A binder for this site had to meet charged and greasy side chains at close quarters. The target, a BON domain-containing protein from Nitriliruptor sp., presented a helix on which leucines lay among arginines, an aspartate and other polar residues, with a partly hydrophobic strand nearby. Covering such a surface can shield hydrocarbon from water, but it can also strip water from charges.

Target sequence: MTLPKGGRYEFHVTQRLTREAVEAFPGFAVASAPSGTVLLGHVRDDDELRDILSRMQRLRLSILDVHRLPDRPGGDQPGDADARHRSPPSPVR

Starting nanobody: QVQLQESGGGLVQPGGSLRLSCAASGSDFSKFMLGWYRQPPGKQREWVATITPNGLTIYADSVKGRFAISRDNAKNTVYLQMNDLKPEDTAVYYCNADTPRGESWGQGTQVTVSS

The predicted pose of the binder on its target:
Amino acid sequence: MTLPKGGRYEFHVTQRLTREAVEAFPGFAVASAPSGTVLLGHVRDDDELRDILSRMQRLRLSILDVHRLPDRPGGDQPGDADARHRSPPSPVR
Amino acid sequence: QVQLQESGGGLVQPGGSLRLSCAASGSDFSKFMLGWYRQPPGKQREWVATITPNGLTIYADSVKGRFAISRDNAKNTVYLQMNDLKPEDTAVYYCNADTPRGESWGQGTQVTVSS
């Protein structure tokens, strides 16, 4: 059995987000950038990735880029190291 | 409301290629986020690929490097080029248009990969 792959993803959109739009991405870190807005968060699998893209489209956000960030060295496995919305796994054993 | 019609499905041997097309009706095609989904026999529909209005392409892990989504706004058409096809790619393939007003789906086209 293979567990679904997750990871940390960075989304770049051209618009600045309203407070309501930010609330559509709970657990994501949202930062201003010269080209618009960067959203950073954990994405559990491909289905959630597509759901996030759909949400951005419904909010009329223009997506400039989407990419998965490299896994963190020496820590928890990919997708579990993102500190945004999700509960982090126990970092020390 | 957008109407979508897929075409290009068929029977192909493993390792072969197929190109799906999806024609859209209505205005504002250039503003749609377009995509392909598939439903393998006996399984739930799964996302395959998306192309944004500005041309950014995003793929499910299982098809990266083998499939390519593209769009032709002059023809109101989105395509899925499928290369190096495998038996597990066997499914009904659905075109999807995602707009701020909601999603629209095509009726599907069957792709069968069998020796």

All structures were computed, and each mutation's effect was inferred from the predicted interface rather than measured. Residues are numbered sequentially along each chain, not by an antibody scheme. Every mutation was in the binder, and each variant was built from and compared with the reference, the best design up to that point.

The first variant carried Pro53→Phe/Asp98→Asn. Pro53 in CDR2 had only grazed target Gln57, whereas Asp98 in CDR3 had formed a salt bridge with target Arg50, a hydrogen bond to Ser54 and a backbone hydrogen bond to Gln57. Predicted affinity fell sharply, and the binder could not be placed reliably. Either the lost charge or the replacement of a loop-stiffening proline could have been responsible.

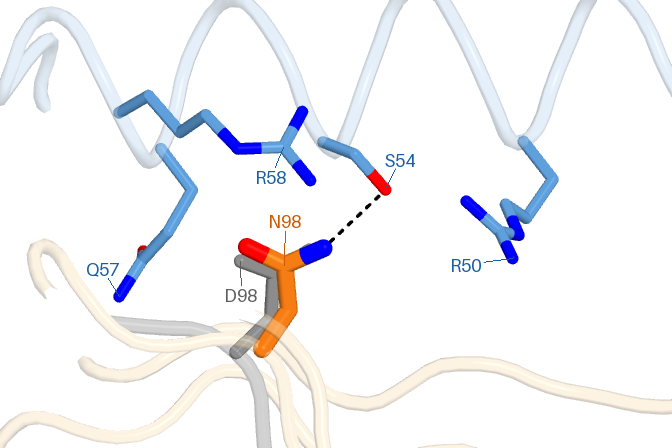
Asp98→Asn beside target Arg50, Ser54, Gln57 and Arg58, with the old side chain gray, the new one orange and target residues blue. The close-ups each come from a single predicted structure, whose polar contacts are dashed; the text counts only contacts that most of the models share.

Thr50→Ala/Leu56→Tyr altered two CDR2 residues. Thr50 had hydrogen-bonded to target Arg50 and rested against Leu53, while Leu56 had lain against Asp65 on the target strand. The pair was predicted to be very harmful. No dependable complex emerged, so a gap left by alanine and crowding by tyrosine both remained possible explanations.

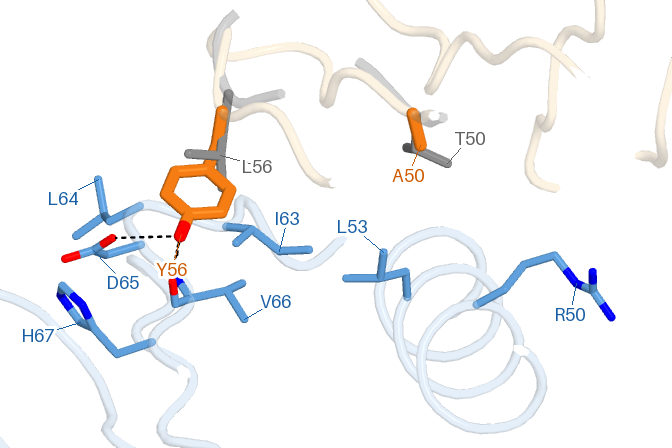
Thr50→Ala/Leu56→Tyr with target Arg50, Leu53 and the stretch from Ile63 to His67.

In Thr50→Pro/Asn54→Thr, the same threonine was changed along with CDR2 Asn54, which had hydrogen-bonded to the backbone of target Ile63. The predicted effect was strongly negative, and the binding geometry became uncertain. Proline may have distorted the binder's backbone, or the shorter threonine at position 54 may have failed to reach the target's.

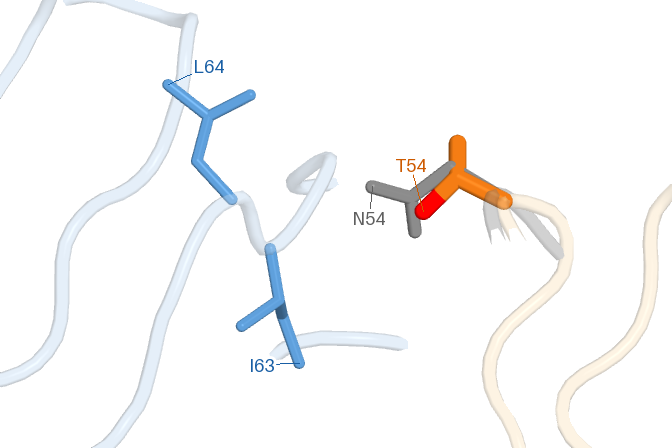
Asn54→Thr near target Ile63 and Leu64, with the variant laid onto the reference pose.

Met33→Ile replaced a CDR1 side chain that had stretched across Leu53, Ser54 and Gln57 of the target helix. This mutation alone was expected to hurt badly, and it left no trustworthy pose. Both residues are hydrophobic, which pointed to shape: flexible, unbranched methionine probably followed the helix surface in a way that β-branched isoleucine could not.

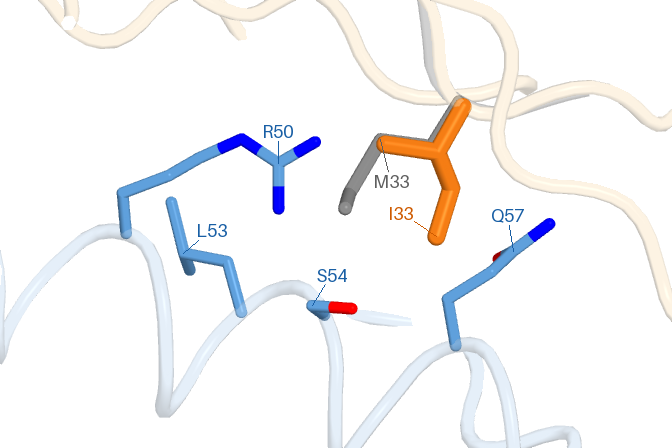
Met33→Ile superposed on the reference pose, with target Arg50, Leu53, Ser54 and Gln57.

Next came Lys31→Ile/Thr50→Val. Lys31 in CDR1 had made a backbone hydrogen bond to target Gln57, and Thr50 had engaged target Arg50 and Leu53. Predicted affinity dropped steeply. Ile31 kept the backbone bond and binder Ile58 gained contact with target Val66, but Val50 merely leaned on Arg50, without the hydrogen bond or the Leu53 contact. Since valine is nearly threonine's shape, the missing hydroxyl was a plausible cause, although the lysine mutation could not be excluded.

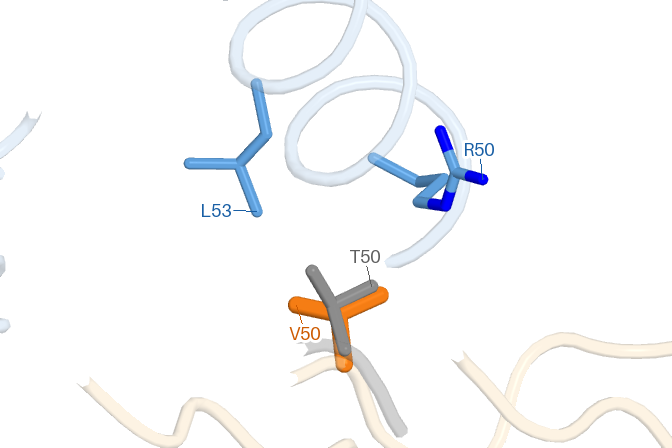
Thr50→Val beside target Arg50 and Leu53.

Leu56→Val shortened the CDR2 side chain lying against target Asp65. It was predicted to be harmless but no improvement, and the starting design remained the reference. Val56 touched target Leu64 instead, while binder Thr52 met target Ile63 and binder Ile58 reached target Leu49 and Val66. These added contacts brought no evident net benefit.

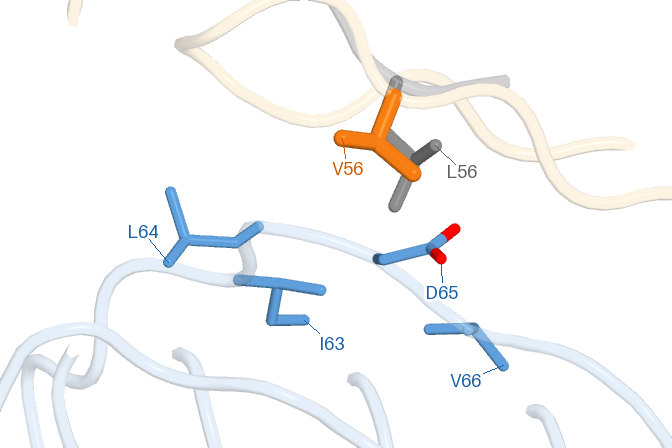
Leu56→Val with target Ile63, Leu64, Asp65 and Val66.

Phe32→Arg put a charge in place of a CDR1 ring that had only brushed target Gln57. The predicted effect was negative. Arg32 made equally little contact, but binder Asp98 lost its backbone hydrogen bond to Gln57, suggesting an indirect disturbance of CDR3.

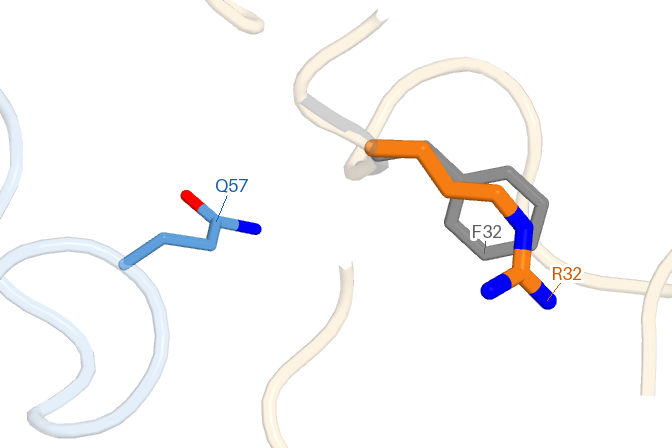
Phe32→Arg near target Gln57.

Thr52→Ser removed a methyl group from a CDR2 residue in marginal contact with target Ile63. Predicted affinity fell a long way. Serine still skimmed Ile63, yet the hydrogen bond between binder Thr50 and target Arg50 disappeared. Threonine may have helped to hold CDR2 in shape, as its own contacts did not explain so large a loss.

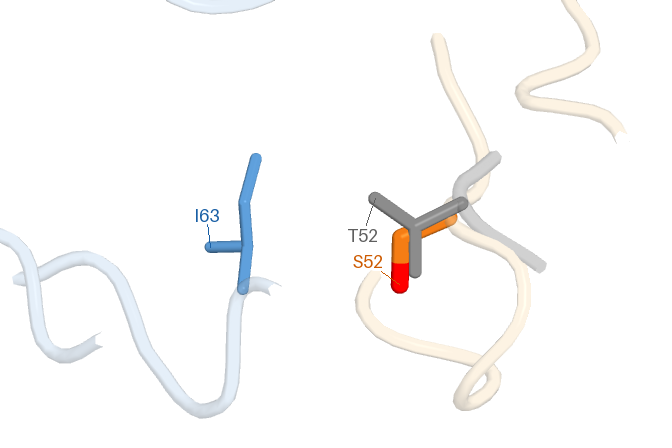
Thr52→Ser next to target Ile63.

Asn54→Phe/Thr99→Ile made two polar residues hydrophobic. Asn54 had bonded to the backbone of target Ile63, and Thr99 in CDR3 had lightly touched target Gln57 and Arg58. The combination was expected to hurt severely, and no reliable pose was found. Phenylalanine cannot supply asparagine's side-chain hydrogen bond, which may have mattered, though the two mutations were not separated.

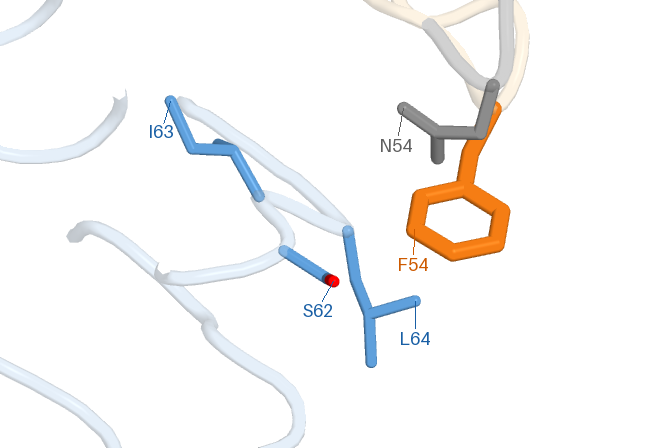
Asn54→Phe with target Ser62, Ile63 and Leu64.

Leu56→Ile/Ile58→Leu exchanged isomers at two CDR2 positions that had touched target Asp65 and Leu53, respectively. The exchange was predicted to be highly harmful. Ile56 moved to target Leu64, Leu58 met target Leu49, Leu53 and Val66, and binder Pro100 picked up target Gln57. These contacts did not account for the loss, and touching more residues evidently did not guarantee a better fit.

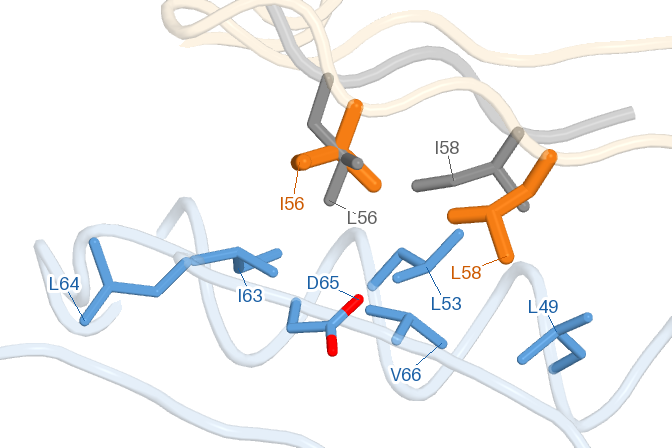
Leu56→Ile/Ile58→Leu among target Leu49, Leu53 and residues Ile63 to Val66.

Ile58→Val/Arg101→Asp trimmed the side chain resting on target Leu53 and reversed the charge of a CDR3 residue with no lasting target contact. Predicted affinity rose, and this variant became the reference. Val58 sat against a hydrophobic patch of target Leu49, Leu53 and Val66, while Asp101 still had no steady partner. Valine may have fitted more comfortably, or a more negative CDR3 may have suited the arginine-rich site; neither mutation could be credited alone.

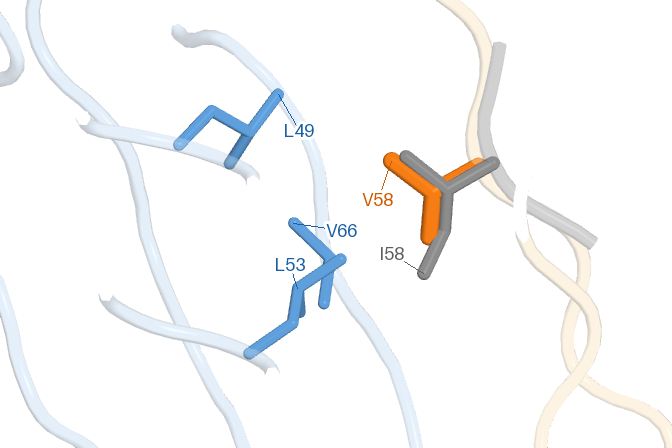
Ile58→Val against target Leu49, Leu53 and Val66.

Asp98→Leu removed a carboxylate that, in this reference, formed salt bridges with target Arg50 and Arg58 and a hydrogen bond to Ser54. The mutation was predicted to be helpful and was carried forward. The binder shifted, with Leu98 lying along target Ser54, Gln57 and Arg58 and making a backbone hydrogen bond to Gln57. Binder Pro100 gained contact with target Arg58. In exchange, binder Met33 left target Ser54, binder Val58 left target Val66, and framework Tyr37 lost its hydrogen bond to target Arg50. Leucine probably covered the carbon portions of the polar side chains while avoiding the cost of dehydrating a charge, something the earlier asparagine would have done less well.

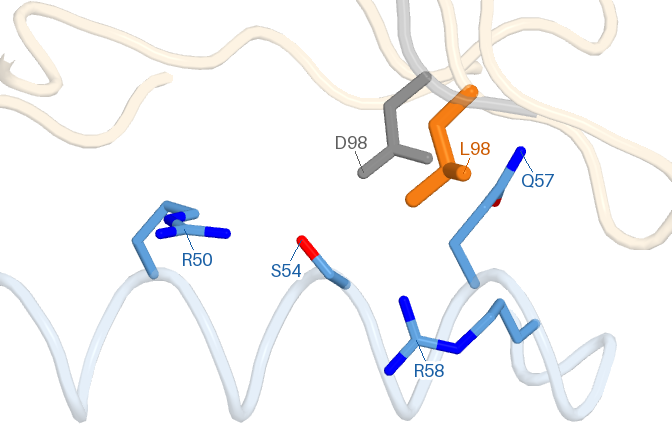
Asp98→Leu with target Arg50, Ser54, Gln57 and Arg58.

Phe32→Leu replaced the CDR1 ring at the fringe of target Gln57 with a smaller hydrophobic group. Predicted affinity held about level, so the reference stood. Leucine stayed just as peripheral and apparently filled the ring's role better than arginine had.

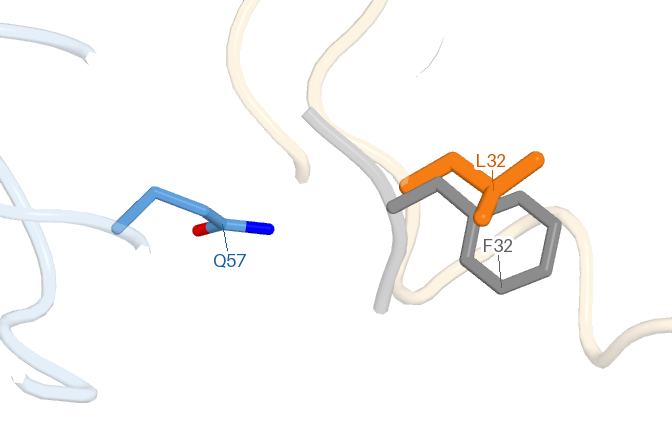
Phe32→Leu near target Gln57.

Leu56→Val/Thr99→Ser revisited position 56, where leucine now touched target Ile63, Asp65 and Val66, and shortened a CDR3 residue that just reached target Gln57. The predicted effect was positive, and both mutations entered the reference. Val56 settled on target Leu64, binder Val58 regained target Val66, and framework Ala60 met target Asp46, while Ser99 remained marginal. The smaller valine may have let this face sit closer. Because Leu56→Val had been neutral earlier, the gain could have depended on Ser99 or on the mutations adopted in between.

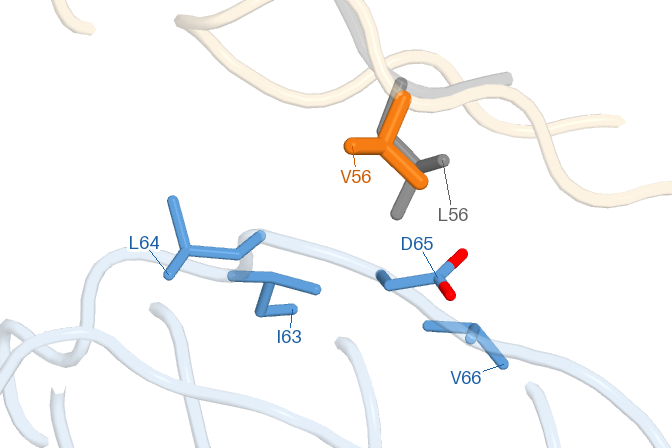
Leu56→Val alongside target Ile63, Leu64, Asp65 and Val66.

Phe32→Leu/Gly55→Asp combined the change beside target Gln57 with one at a CDR2 glycine that had no persistent target contact. The pair was expected neither to help nor to hurt and was not kept. Leu32 still only brushed Gln57, and Asp55 found no partner, presumably staying in water.

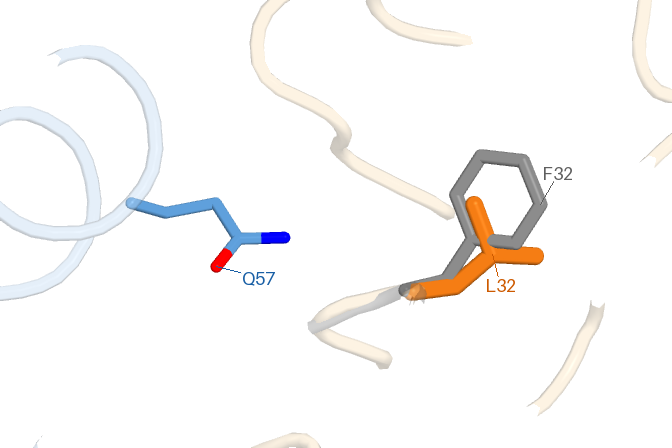
Phe32→Leu in the double variant, with target Gln57.

Phe32→Leu was then tested alone on the same reference, where the ring still scarcely reached target Gln57. Again it was predicted to be harmless without being useful, and phenylalanine stayed. The contact remained faint, consistent with either hydrophobic residue serving equally well.

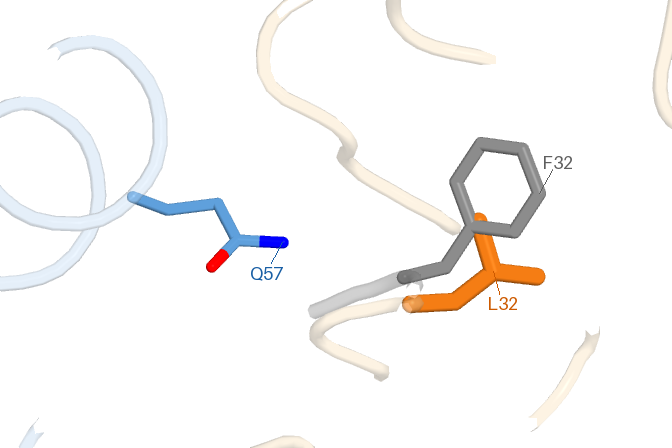
Phe32→Leu as a single mutation, beside target Gln57.

Gly102→Glu added an acid at a CDR3 position that had made no steady contact with the target. Predicted affinity was essentially unchanged, and the reference was retained. Glu102 engaged nothing consistently either, suggesting that extra negative charge was not enough in itself.

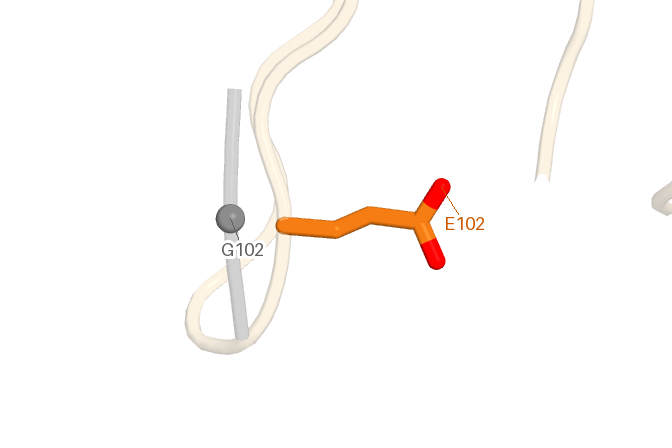
Gly102→Glu, with no target residue close enough to be drawn.

Phe32→Gly/Thr52→Gln removed the ring near target Gln57 and lengthened a CDR2 residue that by now rested on target Ile63. The predicted effect was large and negative. Gly32 stayed peripheral and Gln52 still touched Ile63, but binder Thr50 lost contact with target Leu53. As with serine at position 52, the disturbance appeared at Thr50, hinting at altered loop support, though a cavity left by glycine could also have contributed.

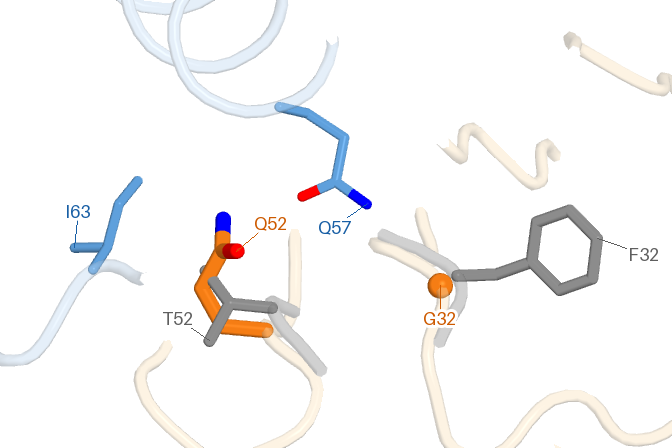
Phe32→Gly/Thr52→Gln with target Gln57 and Ile63.

Leu98→Tyr/Pro100→Gln changed two CDR3 residues, the leucine lying along target Ser54, Gln57 and Arg58 and the proline against target Arg58 and Arg60. Predicted affinity fell heavily, and the complex could not be modelled with confidence. Tyrosine may have been too bulky for the helix surface, or losing proline may have loosened the loop.

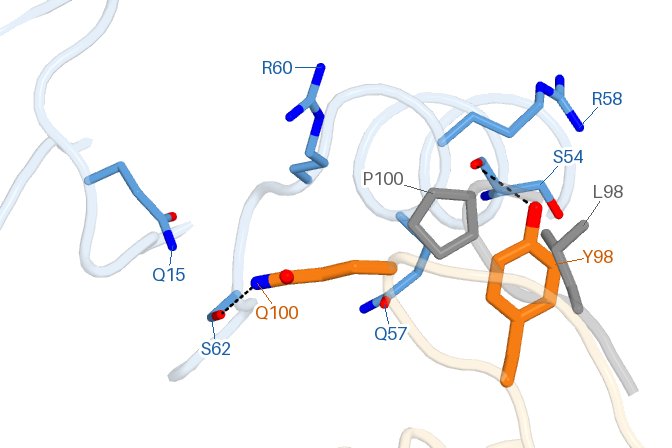
Leu98→Tyr/Pro100→Gln with target residues including Ser54, Gln57, Arg58 and Arg60.

The best design overall carried Leu56→Val/Ile58→Val/Asp98→Leu/Thr99→Ser/Arg101→Asp. Its interface was modelled with confidence, and its predicted affinity was far above that of the starting nanobody.

Final sequence: QVQLQESGGGLVQPGGSLRLSCAASGSDFSKFMLGWYRQPPGKQREWVATITPNGVTVYADSVKGRFAISRDNAKNTVYLQMNDLKPEDTAVYYCNALSPDGESWGQGTQVTVSS

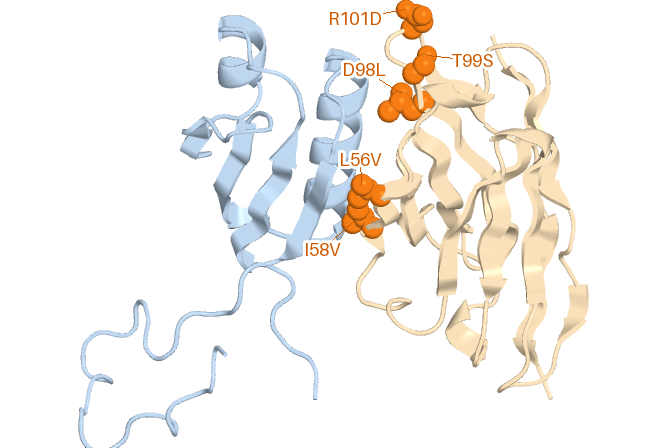
The whole final complex, with the target pale blue, the binder pale orange and side chains that differ from the start as orange spheres.

Taken together, the predictions favored modestly sized hydrophobic side chains across the site: binder Val58 on target Leu49, Leu53 and Val66, binder Val56 on target Leu64, and flexible Met33 on target Leu53 and Gln57. Leucine at binder position 98, preferred even over a salt-bridging aspartate, was the only gain traced to a single mutation. Framework Tyr37 and Trp47, never varied, covered target Arg50. In CDR3, Pro100 lay against target Arg58 and Arg60, which in the final model formed salt bridges with binder Glu103 and Asp101, respectively.

The predictions also favored keeping threonine at binder position 52 and a sizeable hydrophobic residue, phenylalanine or leucine, at 32. Paired mutations gave weaker support for retaining Asn54, bonded to the backbone of target Ile63, and Thr50, which finally rested on target Leu53 without its original hydrogen bond. The changes to avoid were isoleucine at 33, serine at 52 and arginine at 32, along with the isomer exchange at 56 and 58. New aromatic rings at binder positions 53, 54, 56 and 98 also accompanied large predicted losses, though always beside a second mutation.